The antibody in this run covered a patch of loops and short helices on ThiS, a bacterial thiamine biosynthesis protein. The patch mixed exposed prolines and other nonpolar side chains with several acids and an arginine.

The target sequence: MPTLRINGETRDAPTPLAIDALLVHLGRDPSLPGVAVAVGDRVVPRSLWPTTEVADGDHVEIITASQGG

The starting Fv: VH: EVQLVESGGALVQPGRSLRLSCAASGFFSSFINMHWVRQAPGKGLEWVSGIRSAGDYIGYADSVKGRFTISRDNAKNSLYLQVNSLRAEDTALYYCVKPPSITISRSGDLKVSYYWGQGTLVTVSS VL: DIVMTQFPLSLPVTPGEPASISCRSSQSLLDSEGYSFLDWYLQKPGQSPQLLIYLASNRASGVPDRFSGSGSGTDFTLKISRVEAEDVGVYYCMQSYEPTTFGQGTRLEIK

Predicted starting complex, target first:
């Protein structure tokens, strides 16, 4: 099974997949505000989530705006 | 390397139906955007249908709405297009397409990936 | 549906000379973050289309630097700084803003 490193933790993921699909895979709603995503060192703007794909072994940071976590 | 191979095209009479298939070699998941694009002989490219990576959207060109149905089978790494009530104007080479998507290299560079099959020919003639 | 209009439809060129192809959309392709969802393809004779430019101005991998894209919103241009014999074929612009449509194509030929 392909894997990603998400927020420092290794996680099974069916790569390749678009960032919006990744968020759905993780149980999140990509339409909700307050979420930022980076792949490696690059922040990916929300408008590019449907067309930006993560691959096996990629390092992904998902950052939620503080509303008490 | 991903390869897309279409099949199912044939010579048929108007009003008939076909099922076009696209087999992928390599890994595909239900989270990858896929399209069907057609090209009538000697004519330009026409987008026909698409299914989005999040699984929440299926689109059709107005010219095929109600007659064509896109679907996918992830266990078989396959994309399908059911083409019903065929008309002469549906005569075309039908391509299976992974549209351009961005990936980010380890150095942070943007790269793009995309794939087109070789096409399967549908000829509608009485 | 977003209508994509290309100009010219036929483009005879002399090798070594520059070429320019225009594409206009009936609606803006610009999103709220400043990206224009416009791609350029080349279809060489007998081949499947190959991507040249994505997001209006980004060159796809392996595409020579003599190809460049510019423009934003509704008006886009593909330039070839120095046409070579291998550049013959039909060039298509394609919008992916909603959901996808192609221009009519521009046939580039060596004269």
């Amino acid at each position: 099974m392909p894997t990603l490193r998400i927020n420092g933790e290794t996680r099974d993921a069916p790569t390749p997949l678009a960032i919006d699909a990744l968020l759905v895979h993780l149980g999140r709603d990509p339409s909700l505000p307050g979420v930022a995503v980076a792949v490696g060192d690059r922040v990916v703007p929300r408008s590019l989530w449907p067309t930006t794909e993560v691959a096996d072994g990629d390092h992904v940071e998902i950052i939620t705006a503080s509303q008490g976590g | 390397e991903v390869q897309l191979v279409e099949s199912g095209g044939a010579l048929v009479q108007p009003g008939r139906s076909l099922r076009l298939s696209c087999a992928a070699s390599g890994f595909f998941s239900s989270f990858i955007n896929m399209h069907w694009v057609r090209q009538a002989p000697g004519k330009g490219l026409e987008w026909v249908s698409g299914i989005r990576s999040a699984g929440d959207y299926i689109g059709y060109a107005d010219s095929v709405k109600g007659r064509f149905t896109i679907s996918r089978d992830n266990a078989k790494n396959s994309l399908y297009l059911q083409v019903n009530s065929l008309r002469a104007e549906d005569t075309a080479l039908y391509y299976c397409v992974k549209p351009p998507s961005i990936t980010i290299s380890r150095s942070g560079d943007l790269k793009v990936s995309y794939y087109w099959g070789q096409g399967t020919l549908v000829t509608v003639s009485s | 549906d977003i209508v994509m209009t290309q100009f010219p439809l036929s483009l005879p060129v002399t090798p070594g000379e520059p070429a320019s192809i225009s594409c206009r959309s009936s609606q803006s392709l610009l999103d709220s973050e400043g990206y224009s969802f416009l791609d350029w393809y080349l279809q060489k004779p007998g081949q499947s289309p190959q991507l040249l430019i994505y997001l209006a101005s980004n060159r796809a991998s392996g595409v020579p630097d003599r190809f460049s894209g510019s423009g934003s919103g509704t008006d886009f241009t593909l330039k070839i700084s120095r046409v070579e014999a291998e550049d013959v074929g039909v060039y298509y612009c394609m919008q992916s803003y909603e959901p996808t449509t192609f221009g009519q194509g521009t046939r580039l030929e060596i004269k």

Binder residues carry a VH or VL label, unlabelled residues belong to the target, and numbering runs sequentially along each chain. All structures and changes in binding described here were computed, and none was measured.

## Step 1: Three loops at once

The first step combined VH N33F/I102V/R106K with VL Y35Q. VH N33 had hydrogen-bonded to the P50 backbone, while VH I102 paired backbones with T51 and E53 and lay against T52. VH R106 grazed G57 and H59, and VL Y35 rested on P45 and L48.

The predicted verdict was much worse binding. No reliable complex emerged, so the blame could not be placed on any one change.

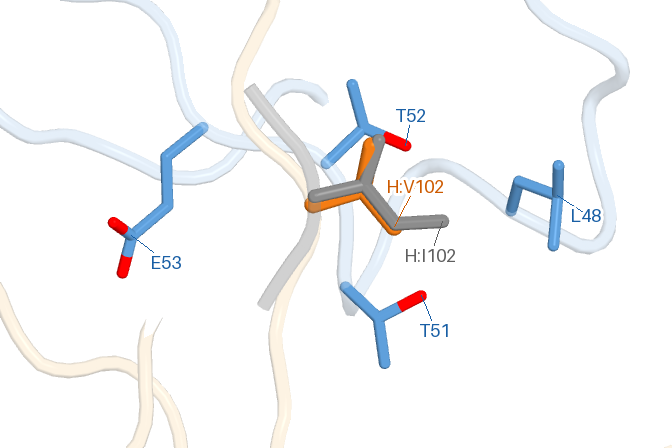
VH I102V near target L48, T51, T52 and E53, with the old side chain gray, the new one orange and the target's residues blue. These views use one predicted model apiece and draw its polar contacts as dashes; the text goes by what most predictions agree on, which may be fewer bonds.

## Step 2: Charges in CDR-H3

VH T103K/I104D replaced a threonine that brushed E53 and an isoleucine nestled against V39 and R42. Once the pair was introduced, the modelled interaction weakened sharply.

The lysine still only brushed E53, and the aspartate found no lasting partner. Losing the nonpolar contact probably hurt, even with an arginine nearby to attract the acid.

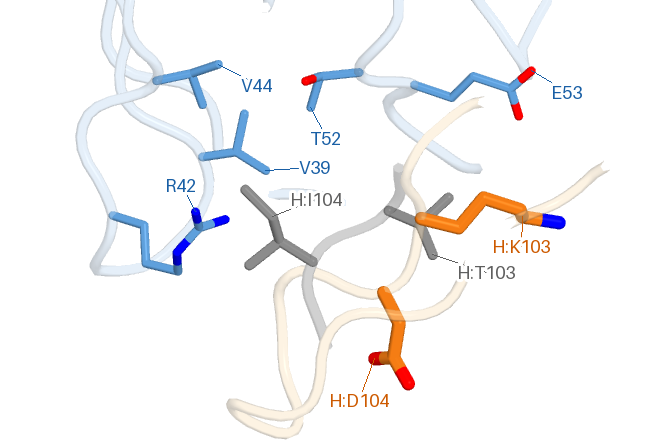
VH T103K/I104D near target V39, R42, V44, T52 and E53.

## Step 3: Across both chains

Next came VH R52V/I104G/S113N with VL E33H. VH R52 had formed a salt bridge with D20, VH I104 sat on V39 and R42, and VH S113 had no regular partner. VL E33 touched P45 and S47 and hydrogen-bonded to the S47 backbone.

Predicted affinity fell steeply, and the variant could not be placed with confidence. Removing charged and nonpolar contacts together may have been too much.

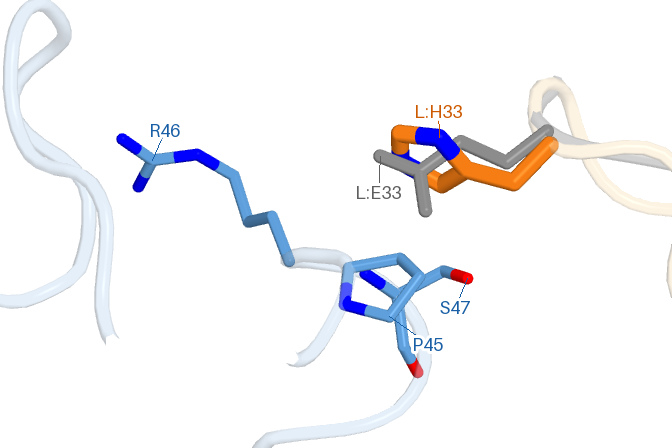
VL E33H near target P45, R46 and S47, with the variant overlaid on the earlier design's pose.

## Step 4: More hydrophobic side chains

VH S101V/R106Y/G108F was paired with VL Y35L. VH S101 had hydrogen-bonded to E53, and the VH G108 backbone to R42. VH R106 skimmed G57 and H59, and VL Y35 covered P45 and L48. The computed verdict was a large loss.

VH V101 touched E53 without the hydrogen bond, VH Y106 only skimmed the surface, and VL L35 no longer reached P45. VH F108 kept its backbone bond and added G40 and D41, evidently too little to compensate.

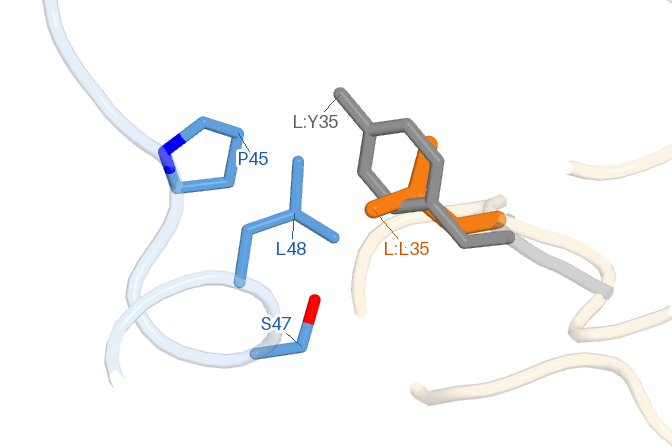
VL Y35L near target P45, S47 and L48.

## Step 5: Isoleucine to threonine

VH I104T changed only the residue lying against V39 and R42. With threonine there, the predicted interaction weakened.

The shorter, more polar side chain just reached V39 and lost R42. This suggested that the site favored nonpolar bulk, consistent with the aspartate and glycine variants.

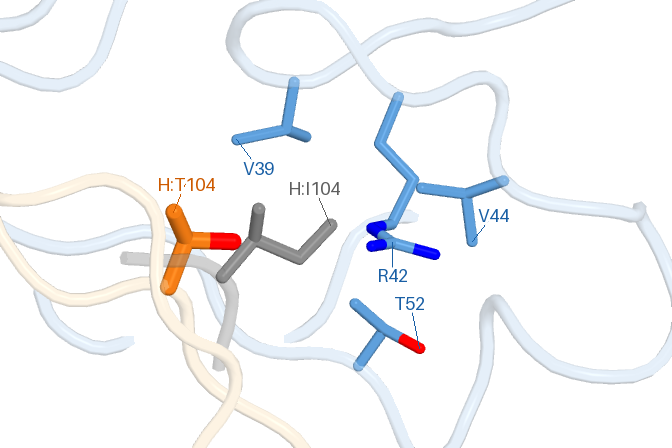
VH I104T near target V39, R42, V44 and T52.

## Step 6: Beside the target's arginine

VH L110V shortened a leucine that leaned on R42. Expected affinity was about the same.

Valine maintained the contact, so the extra reach of leucine seemed unnecessary. The starting design remained the best design so far.

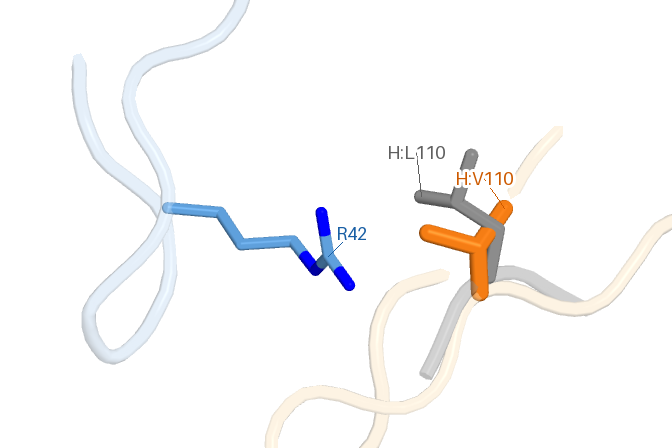
VH L110V beside target R42.

## Step 7: Rearranging charges

In VH S53R/K98R/T103E/R106N, only VH K98 had held a substantial contact, a salt bridge with E53. VH S53 grazed A18, D20 and A21, VH T103 grazed E53, and VH R106 grazed G57 and H59.

Binding was predicted to be far worse, with no trustworthy pose. A new glutamate near E53 might have been repelled, but that could not be separated from the other changes.

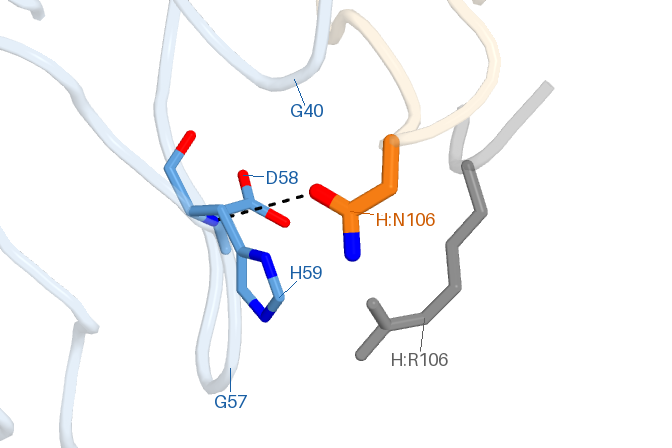
VH R106N near target G40, G57, D58 and H59.

## Step 8: A longer acid

VL D31E lengthened an aspartate that hydrogen-bonded to S47. The modelled interaction persisted essentially unaltered.

Glutamate lay against S47 without the hydrogen bond, suggesting that this bond was dispensable. The change was not kept.

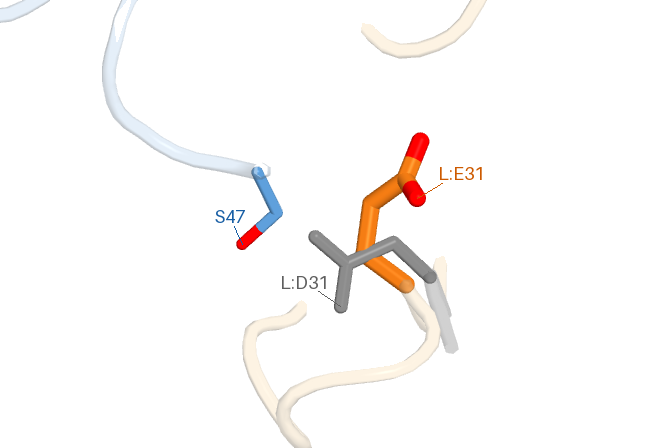
VL D31E beside target S47.

## Step 9: CDR-H1 and CDR-H3

VH F27E/F31Y/T103D/G108A altered two aromatics: VH F27 on P16, and VH F31 on P14, L17 and A21. VH T103 had lightly touched E53, and VH G108 bonded to R42 through its backbone. Computed affinity dropped a long way.

VH E27 lost hold of the target, VH Y31 retained only P14, and VH D103 sat near the like-charged D58. VH A108 preserved the backbone bond. Lost nonpolar contact and charge repulsion were both plausible causes.

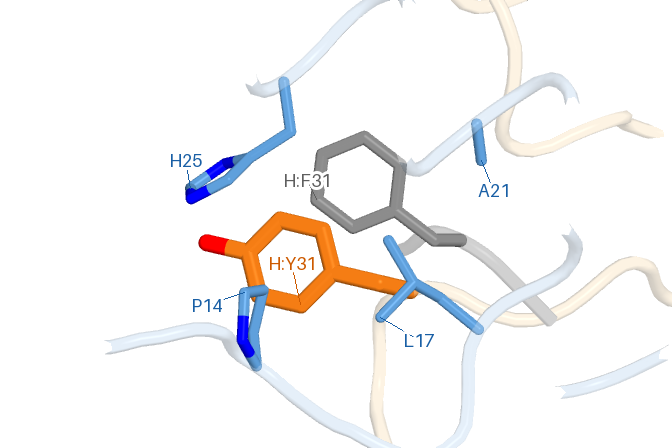
VH F31Y near target P14, L17, A21 and H25.

## Step 10: A leucine isomer

VL L55I reshaped a side chain resting on L48. The predicted verdict was steady binding.

Isoleucine made only glancing contact with L48, so a close fit here apparently mattered little. Leucine stayed.

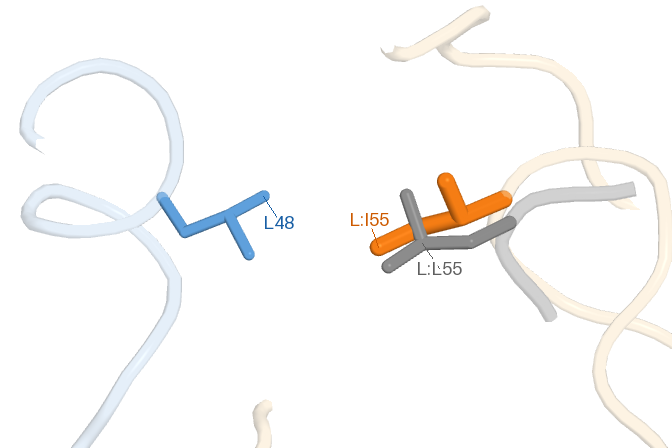
VL L55I beside target L48.

## Step 11: Serine to proline

VH S101P replaced the serine that touched and hydrogen-bonded to E53. Once proline was in, the predicted interaction became far weaker.

No dependable pose remained. Proline restricts the backbone, and it may have distorted the stretch where neighboring VH I102 paired with T51 and E53.

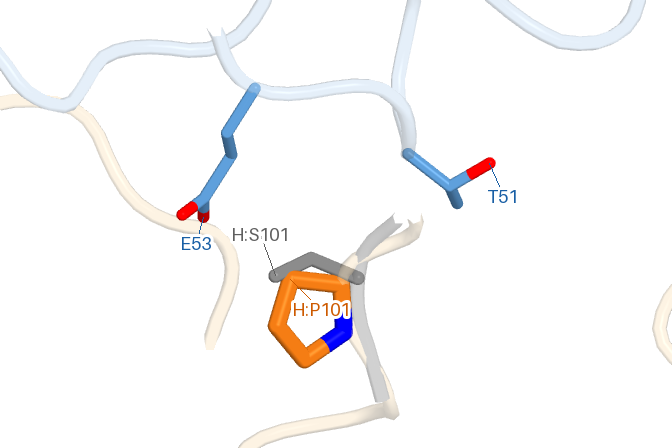
VH S101P near target T51 and E53.

## Step 12: Threonine to arginine

VH T103R put a long, positive side chain where threonine had scarcely reached E53. Predicted affinity improved, making this the best design so far.

Arginine lay against E53, and its reach and charge probably suited this acidic area. Lysine had not made that closer contact in step 2, although it came alongside VH I104D and was never tested alone.

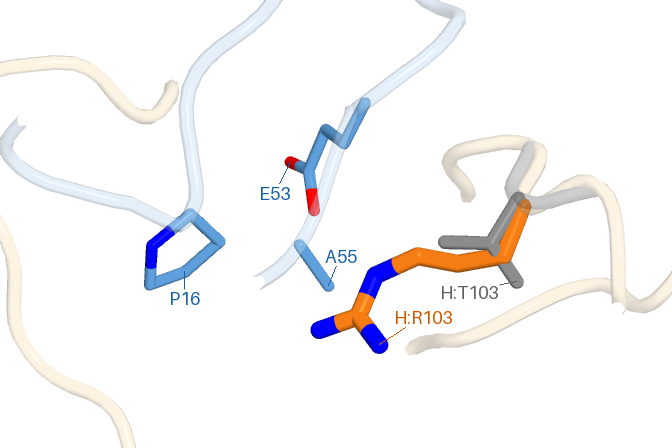
VH T103R near target P16, E53 and A55.

## Step 13: Two polar side chains

On that background, VH N33M/S101A replaced the asparagine bonded to the P50 backbone and the serine bonded to E53. The computed verdict was better binding, and both changes were carried forward.

VH M33 had no persistent contact, while VH A101 still sat against E53. The contacts did not explain the gain, but the serine hydroxyl was apparently not essential.

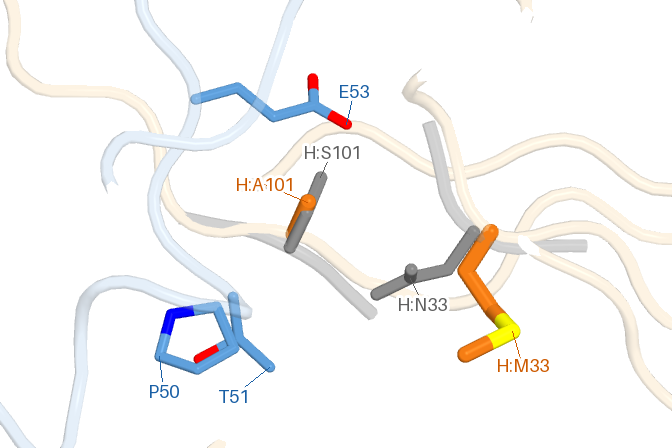
VH N33M/S101A near target P50, T51 and E53.

## Step 14: CDR-H2 and its neighbors

VH M33N/S53G/A54L/V112T restored the asparagine and altered three more positions. VH A54 had grazed A21, and the other three residues had no stable contacts. With these changes the modelled interaction strengthened, and the variant became the best design so far.

VH L54 reached D20 and V24 on the target helix, and VH N33 regained its bond to P50. VH G53 brushed A21, while VH T112 stayed clear. The leucine and the restored bond were likely contributors, though neither was isolated.

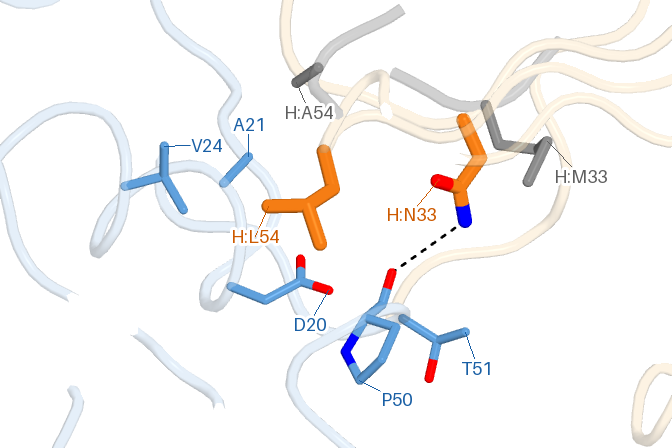
VH M33N/A54L near target D20, A21, V24, P50 and T51.

## Step 15: Around the target helix

VH F31L/G53V changed the phenylalanine that covered P14, L17 and A21 and paired backbones with A18, along with the glycine just touching A21. Expected affinity worsened.

VH L31 kept P14 and L17 but lost A21 and the backbone bond, and VH V53 added no real contact. The bond from VH N33 to P50 also disappeared. Phenylalanine may have fitted this site better than either leucine or tyrosine, though neither was tried alone.

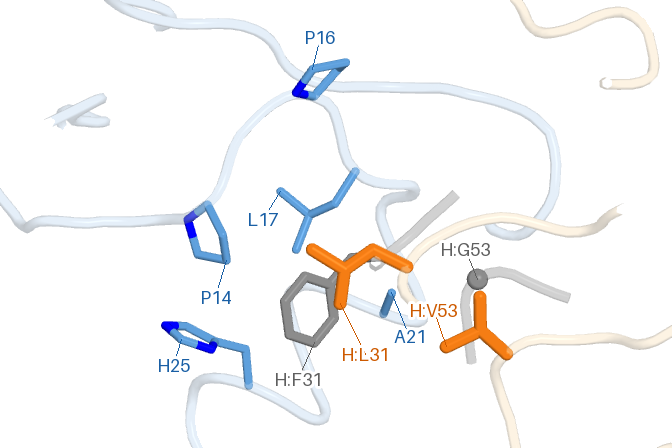
VH F31L/G53V near target P14, P16, L17, A21 and H25.

## Step 16: A lysine and the light chain

VH K98Y was combined with VL D31E/Y35R/L55S. VH K98 had formed a salt bridge with E53, VL D31 bonded to S47, VL Y35 covered P45 and L48, and VL L55 touched L48. The predicted verdict was much worse binding.

VH Y98 traded the salt bridge for a hydrogen bond and close contact, while VL E31 still bonded to S47. VL R35 lost P45, and VL S55 lost L48. The missing charge pair and thinner nonpolar cover probably shared the cost.

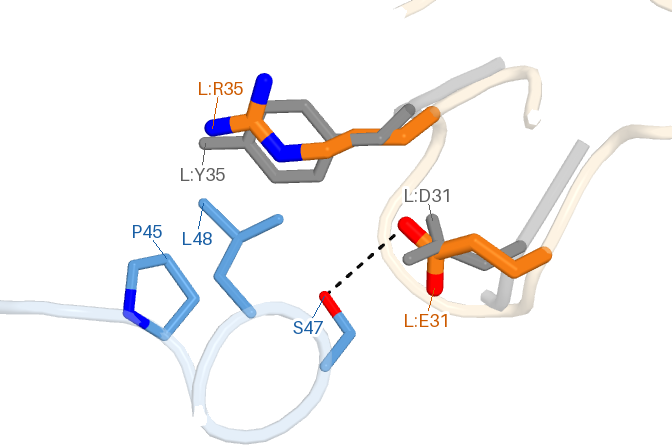
VL D31E/Y35R near target P45, S47 and L48.

## What the predictions favor

The best design overall came from step 14 and carried VH S53G/A54L/S101A/T103R/V112T, with VL unchanged. It had a confidently modelled interface and was predicted to bind far better than the start.

Its sequence: VH: EVQLVESGGALVQPGRSLRLSCAASGFFSSFINMHWVRQAPGKGLEWVSGIRGLGDYIGYADSVKGRFTISRDNAKNSLYLQVNSLRAEDTALYYCVKPPAIRISRSGDLKTSYYWGQGTLVTVSS VL: DIVMTQFPLSLPVTPGEPASISCRSSQSLLDSEGYSFLDWYLQKPGQSPQLLIYLASNRASGVPDRFSGSGSGTDFTLKISRVEAEDVGVYYCMQSYEPTTFGQGTRLEIK

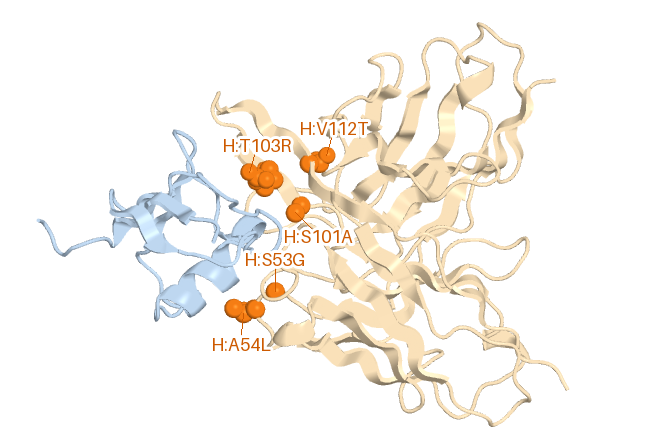
The final complex, with the target pale blue, the binder pale orange and side chains that differ from the start as orange spheres.

The predictions favored positive charge facing the target's acidic loops. In the final model, VH K98 paired with E53, and VH R103 lay along E53 and A55 and formed a salt bridge with D58. Beside them, a small alanine at VH 101 accompanied the backbone pairing of VH I102 with T51 and E53, while VH N33 bonded to P50.

Nonpolar side chains carried much of the rest: VH F27, F28, F31 and I32 over the P14 to L17 loop, VH L54 against the helix at V24, VH I104 on V39 and R42, and VL Y35 over P45 and L48. Conservative swaps at VH 110, VL 31 and VL 55 were tolerated without predicted gain.

The clearest things to avoid were proline at VH 101 and a smaller, polar residue at VH 104. Acids at VH 103 and replacements for VH F31, VH K98 or VL Y35 also looked unfavorable, though that evidence came only from combined changes.